The target is a DUF488 domain-containing protein from an Actinomycetes bacterium, possibly a single domain of it.

Target sequence: MRSVATIGVYGFDVDSFLGALRRADVGLLLDVRQRRGLRGREYAWANAKRLQAALADVGIEYAHHPELGTGPELRAVQRRYDEQHGVGQRSRGELAPEFRERYVREVLDQVDLGPIIEEMPADSTTALMCVETDPEACHRSLIAERMAAEHGVSVTHVRP

Starting nanobody sequence: QVQLVESGGGLVQAGGSLRLSCVVSGSIPGIYVEGWYRQAPGKQRELVAAIYRSGRTRYVDSVKGRFTISKDNAKKTVYLQMNSLKPEDTADYFCNLYYLLKGSEEVWGQGTQVTVSS

Here is the predicted structure of the unmutated complex.
Amino acid sequence: MRSVATIGVYGFDVDSFLGALRRADVGLLLDVRQRRGLRGREYAWANAKRLQAALADVGIEYAHHPELGTGPELRAVQRRYDEQHGVGQRSRGELAPEFRERYVREVLDQVDLGPIIEEMPADSTTALMCVETDPEACHRSLIAERMAAEHGVSVTHVRP
Amino acid sequence: QVQLVESGGGLVQAGGSLRLSCVVSGSIPGIYVEGWYRQAPGKQRELVAAIYRSGRTRYVDSVKGRFTISKDNAKKTVYLQMNSLKPEDTADYFCNLYYLLKGSEEVWGQGTQVTVSS
């Protein structure tokens, strides 16, 4: 049975991020962001080139799966919901119901997760990565739920 | 449009080696898994090896330890190194791209024949 972890970016620096991955026995990181760039210096370590170099230095493999990412329309749905609830992406605690329903229908139902599961090592954990602190505020939780339901993986949520 | 062209097949004695190449041309439109399949006369086509976006590989049990799949992204080429060949490895070998989006068609090469004599 494969082990899956979820992990975000906010609340980590590069050293604490890599430490968390090691404590969770992560051997492969799947980047499920549609766009892999973050603005500003604080989280620049999580931009695609820097992140891949940091992972390589500690022997963690990397794959980008943008087909599991969120497009601008879905991000706009979530942004409007956040604004109505007085939060931003860094302080978000939940996904909008419309975002959840549309992400499942428009993304998860359209992607064959089987080959992605086959890519995962059997002897270590695979991490699903996006940016939000809480997994409940990020599409990574929806991916993990689908993987658990349909492919029998175990799921752990890694927090800062 | 994506096209796959295999090469490197031929006749080889048991215990020998061959290296198959698959040159990928055209625009690769998305997310895929690259693989090698084979089909012996009268049998169904079977997966031999796959290589994933991470660089991780998977093999059918009968070739594990003898065959190695690899890729050279700069040359857009997928390789299958076949060592310690056995007569039961005789087949047409096909390169494949499998797209992860449902409803997408796989892309296949024309195949290259491998014959292993005893």

Every structure and outcome here comes from computational prediction, and no binding has been measured.

Step 1 applies Y52F/R58K/Y98K to the nanobody. In CDR2, Tyr52 lies against the target's Pro115, Glu118 and Glu119 and hydrogen-bonds to Glu118, while Arg58 bonds to that glutamate's backbone near target Arg2. In CDR3, Tyr98 bonds to target Asp112 and touches Pro115. The result is a large predicted gain, and this design becomes the baseline. Phe52 still rests on both glutamates, Lys58 grazes Glu118, and Lys98 has no steady partner. Losing hydrogen bonds does not explain a gain, and no single substitution can be credited.

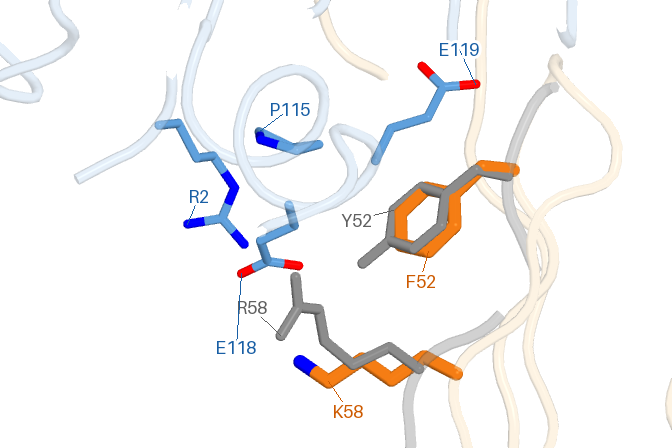
Y52F/R58K beside target Arg2, Pro115, Glu118 and Glu119, with old side chains gray, new ones orange and target residues blue. The close-ups each come from a single predicted structure, whose polar contacts are dashed; the description keeps to bonds found in a majority of the models.

Step 2 tries I31M/F52Y/R56D. Ile31 in CDR1 touches target Pro66 and Glu67, and Phe52 meets the two glutamates. Arg56 in CDR2 forms a salt bridge with the target's Glu61, touches its Pro121 and bonds to its Glu119 backbone. A large predicted loss follows, with no reliable placement of the nanobody. Aspartate may repel Glu61 where arginine attracted it, though the other substitutions could contribute.

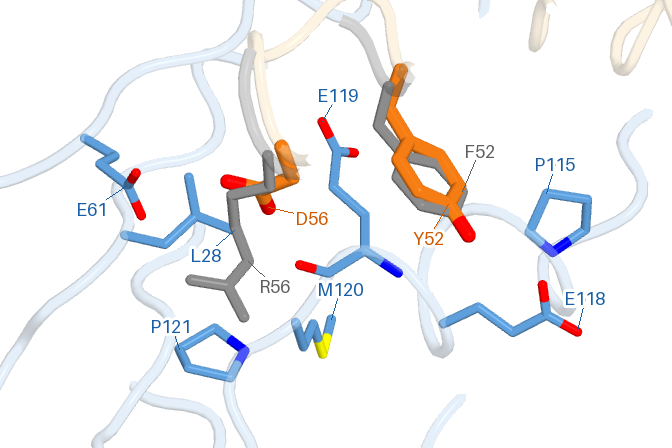
F52Y/R56D laid onto the baseline pose, near target Glu61, Glu118, Glu119 and Pro121.

Step 3 makes I31T alone, replacing the isoleucine that leans on target Pro66 and Glu67. This brings a predicted gain and is carried forward as the new baseline. Thr31 touches Glu67 and hydrogen-bonds to it, suggesting that a small hydroxyl side chain suits this acidic neighbor better than a hydrocarbon. The nanobody's Arg53, Leu100 and Leu101 also pick up contacts with target His65, Glu67 and Gln110, respectively.

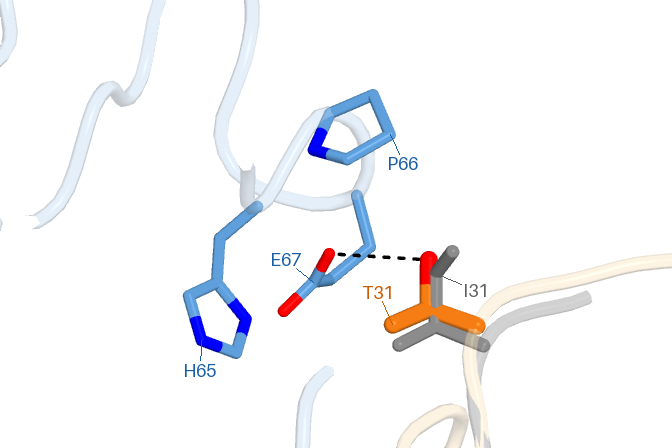
I31T beside target His65, Pro66 and Glu67.

In step 4, Y32H alters a CDR1 residue with no lasting target contact. The prediction is essentially unchanged, so the baseline stays. Histidine finds no partner either, which probably explains the indifference.

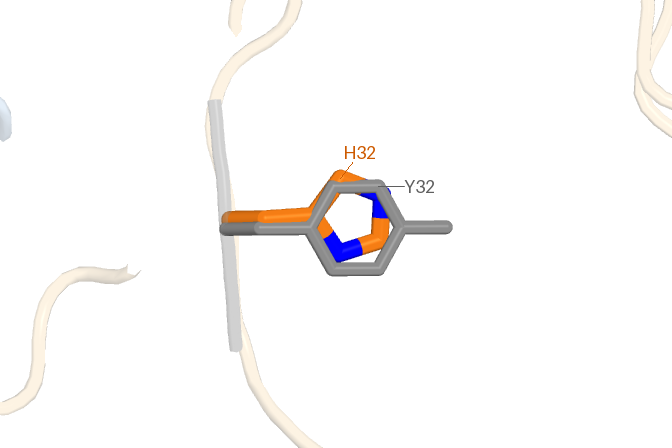
Y32H, with no target residue close enough to draw.

Step 5 introduces S54H in CDR2, where Ser54 sits against target Glu119 and hydrogen-bonds to it through both backbone and side chain. The predicted loss is large, and the binding arrangement becomes uncertain. An imidazole ring may be too bulky to reproduce the close bonding of serine's hydroxyl.

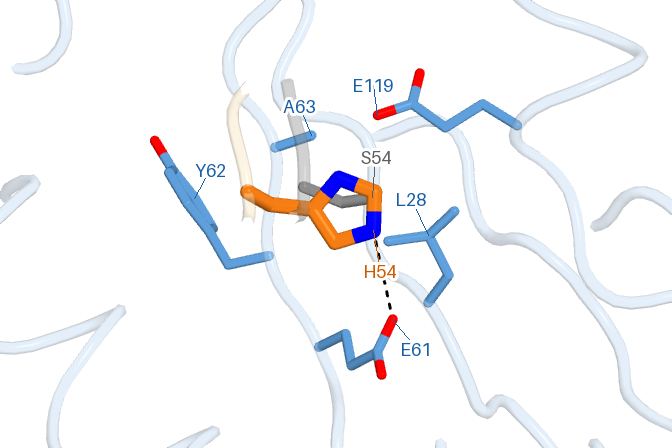
S54H among target Leu28, Glu61, Ala63 and Glu119.

Step 6 tests E105P at a CDR3 glutamate that does not consistently reach the target. Neither a clear gain nor a loss is predicted, and the baseline is kept. Pro105 also stays out of contact, and the loop seems to tolerate its stiffer backbone.

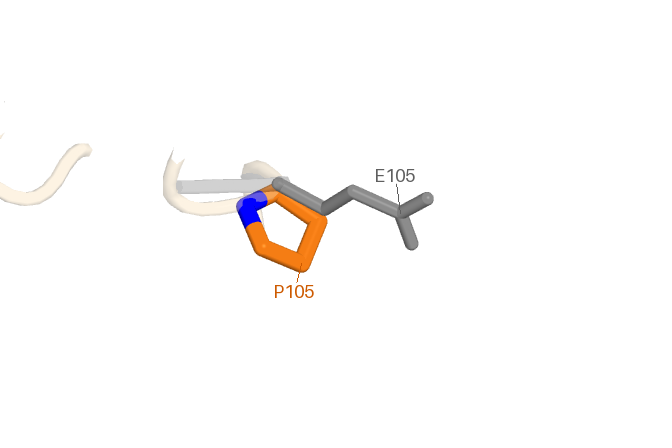
E105P, with no target residue within drawing range.

Step 7 combines F52Y/R53E/K58R. Phe52 rests on target Glu118 and Glu119, and Lys58 lies near the like-charged target Arg2. Arg53 bonds to the target's His64 backbone, touches His65 and uses its own backbone to bond to Glu119. Together the substitutions give a predicted loss. Tyr52 adds a bond to Glu118, which Arg58 also touches. Glu53 keeps the backbone bond but trades both histidines for target Ala63, and the nanobody's Leu100 and Leu101 lose their contacts from step 3. Another negative charge on this acidic surface is a plausible cause.

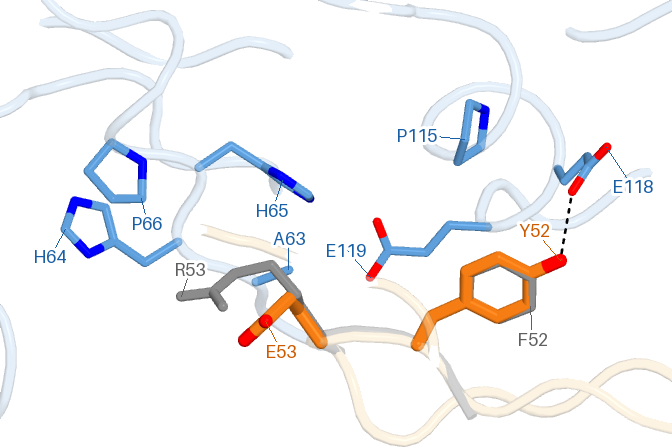
F52Y/R53E near target Ala63, His64, His65, Glu118 and Glu119.

Step 8, F52H, changes only the ring lying on target Glu118 and Glu119. It produces a large predicted loss, leaving no dependable model of the complex. Histidine is smaller and more polar, and may cover the glutamates' carbon stems less well.

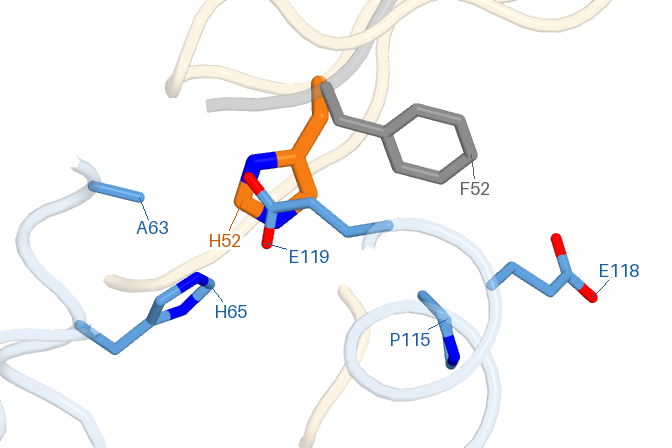
F52H laid onto the baseline pose, near target His65, Pro115, Glu118 and Glu119.

Step 9 makes K98N. In the current baseline, the nanobody's Lys98 forms a salt bridge with target Asp112. The outcome is a large predicted loss. Asn98 holds no steady contact, while Arg53 loses its bond to target His64 and Leu101 leaves target Gln110. Short, neutral asparagine probably lacks the reach and charge to hold the aspartate, loosening other contacts too.

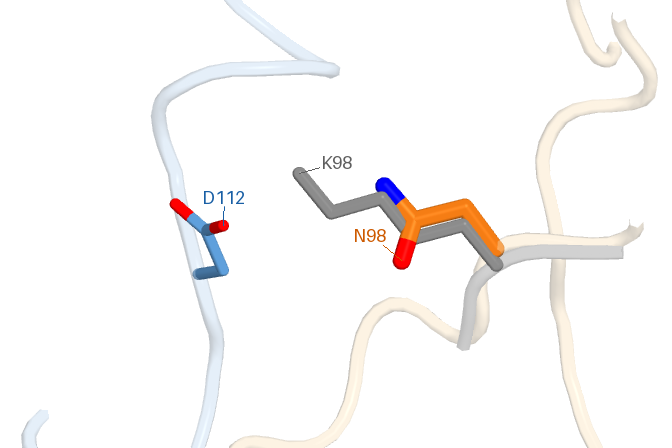
K98N beside target Asp112.

Step 10 applies T31Y/F52N/R56T, replacing the threonine bonded to target Glu67, the ring on target Glu118 and Glu119, and the arginine paired with target Glu61. A large loss is predicted, and the nanobody has no clear position. Disturbing three contact points at once is the likely reason, but their shares cannot be separated.

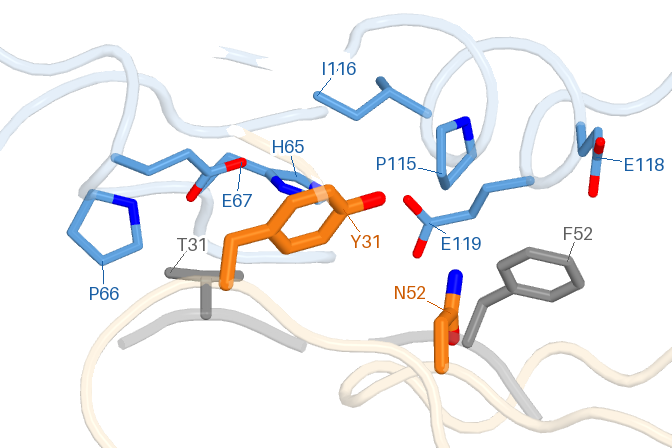
T31Y/F52N laid onto the baseline pose, near target Pro66, Glu67, Glu118 and Glu119.

Step 11 tries V33S/L101Y/K102T. Val33 in CDR1 only brushes target Pro115, and Leu101 in CDR3 touches target Gln110. Neighboring Lys102 runs along the target's Gln110, Val111 and Asp112, bonding to the backbones of Asp109 and Gln110. This set shows a large predicted loss, with no trustworthy pose. Threonine's short, branched side chain may be unable to follow the target loop as lysine does, although it is not tested alone.

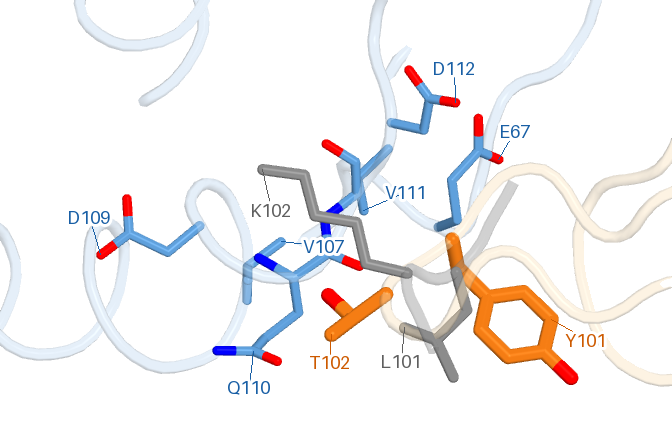
L101Y/K102T laid onto the baseline pose, along target Asp109, Gln110, Val111 and Asp112.

Step 12 places S54L at the serine that hydrogen-bonds to target Glu119. The prediction is a large loss. Leu54 keeps the backbone bond and touches target Leu28, Ala63 and Glu119, but the side-chain bond is gone. Nanobody Val33 and Arg56 gain packing on target Pro115 and Glu119, while Arg53, Arg56 and Leu100 lose packing on target His65, Glu61 and Glu67. Added hydrophobic contact apparently cannot offset a missing hydroxyl and unsettled neighbors.

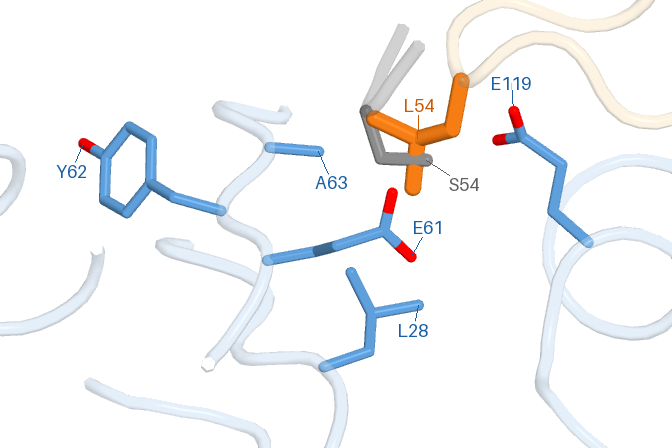
S54L among target Leu28, Glu61, Ala63 and Glu119.

With F52I, step 13 puts a branched aliphatic side chain where phenylalanine meets target Glu118 and Glu119. A large predicted loss results, and the complex cannot be modelled with confidence. Hydrophobicity alone seems insufficient, so the broad, flat ring may matter.

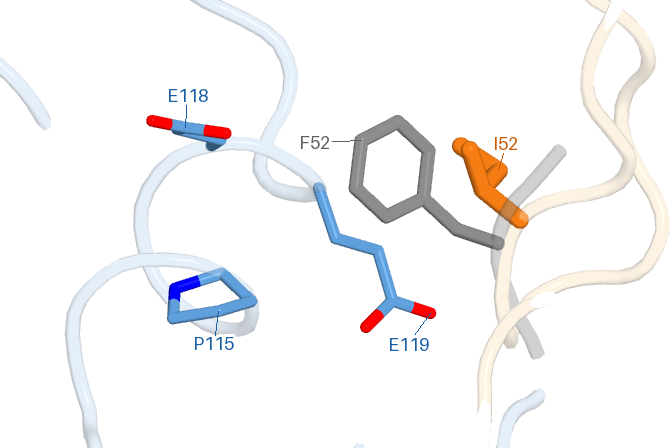
F52I beside target Pro115, Glu118 and Glu119.

Step 14 combines F52I/S54A/L100I. Phe52 and Ser54 both contact target Glu119. Leu100 nestles against the target's Glu67, Pro115 and Ile116 and pairs its backbone with that of Asp112. The variant suffers a large predicted loss and lacks a well-defined pose. Since F52I does this by itself, little can be concluded about the other two substitutions.

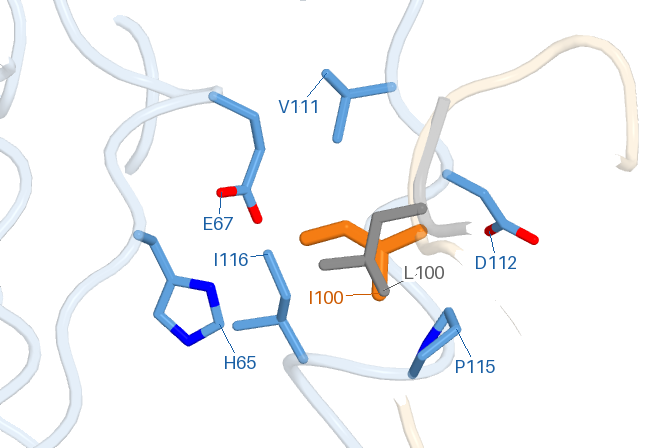
L100I among target Glu67, Asp112, Pro115 and Ile116.

Step 15 makes V33Y/R53M/R56V. Val33 skims target Pro115, Arg53 engages target His64, His65 and Glu119, and Arg56 bridges to target Glu61. Here the predicted loss is large. Tyr33 settles on Pro115 and Met53 retains only His65, while Val56 scarcely reaches Glu119 and the nanobody's Ser54 loses its packing there. The arginines' missing hydrogen bonds and salt bridge probably outweigh the new ring contact.

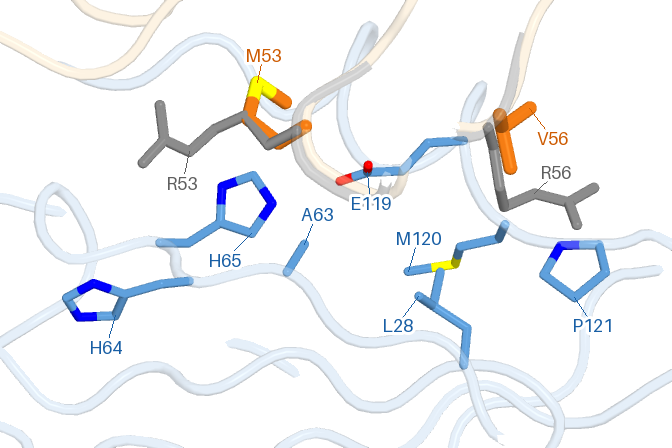
R53M/R56V near target His64, His65, Glu119 and Pro121.

Step 16 tests T31W/R53L/R56H, changing the threonine on target Glu67 and the arginines that hold target His64 and Glu61. It yields a large predicted loss, and the nanobody shifts. Trp31 touches target Pro66 and Glu67, His56 bonds to target Glu61 and Glu119, and Leu53 has no stable partner. The nanobody's Phe52, Ser54 and Lys58 find new contacts, but Phe52 leaves target Glu118 and Ser54 loses both bonds to Glu119. The new arrangement appears to be a poor trade for the original CDR2 grip.

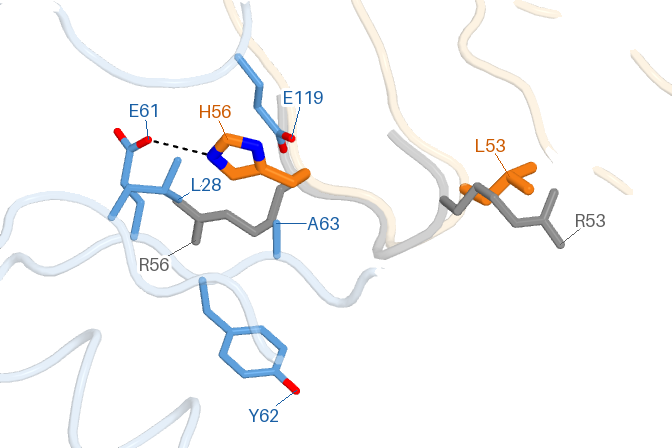
R53L/R56H with the baseline nanobody laid onto the new pose, near target Leu28, Glu61, Ala63 and Glu119.

Step 17 introduces F52L at the ring covering target Glu118 and Glu119. The substitution leads to a large predicted loss. Leu52 reaches only Glu119, Arg53 loses its bond to target His64, and Leu100 slips off target Pro115. Like isoleucine, leucine seems to lack the shape needed to span both glutamates.

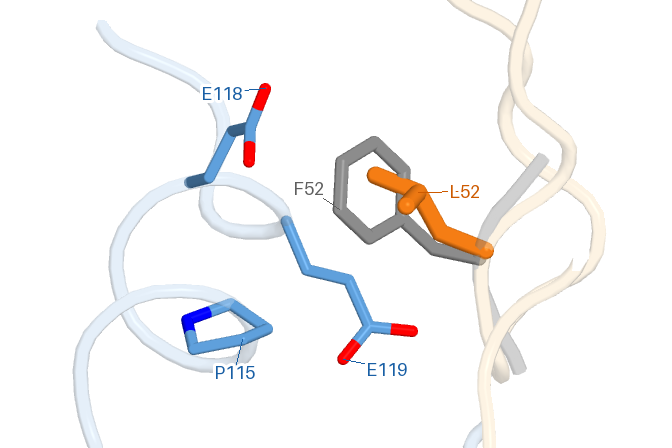
F52L beside target Pro115, Glu118 and Glu119.

The best design overall is the baseline set in step 3, carrying I31T/Y52F/R58K/Y98K. It shows a large predicted gain over the start and has a confidently modelled interface.

Final sequence: QVQLVESGGGLVQAGGSLRLSCVVSGSIPGTYVEGWYRQAPGKQRELVAAIFRSGRTKYVDSVKGRFTISKDNAKKTVYLQMNSLKPEDTADYFCNLKYLLKGSEEVWGQGTQVTVSS

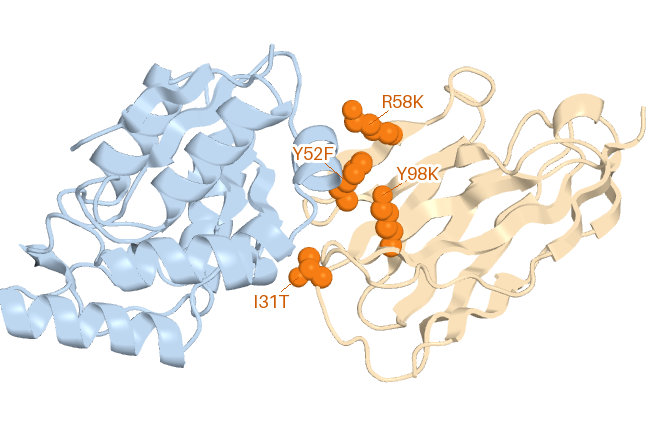
The whole final complex, with the target pale blue, the nanobody pale orange and the I31T/Y52F/R58K/Y98K side chains as orange spheres.

The predictions favor a binder that meets this acidic surface with well-placed positive charges and small hydrogen-bonding groups. In CDR1, they prefer threonine to isoleucine at position 31, beside target Glu67. In CDR2, they favor Phe52 across target Glu118 and Glu119, and compact Ser54 bonded to Glu119. In CDR3, they favor long, positive Lys98 opposite target Asp112. Single substitutions support each of these choices.

Arg53 at the target's histidines, Arg56 at its Glu61, and Leu100, Leu101 and Lys102 along its stretch from Asp109 to Ile116 also carry the modelled interface, though they are changed only in combinations. Nanobody positions 32 and 105 tolerate the substitutions tried. The predictions argue against histidine or aliphatic residues at 52, bulk at 54, a short neutral side chain at 98 and, less certainly, acidic or uncharged replacements for the arginines at 53 and 56.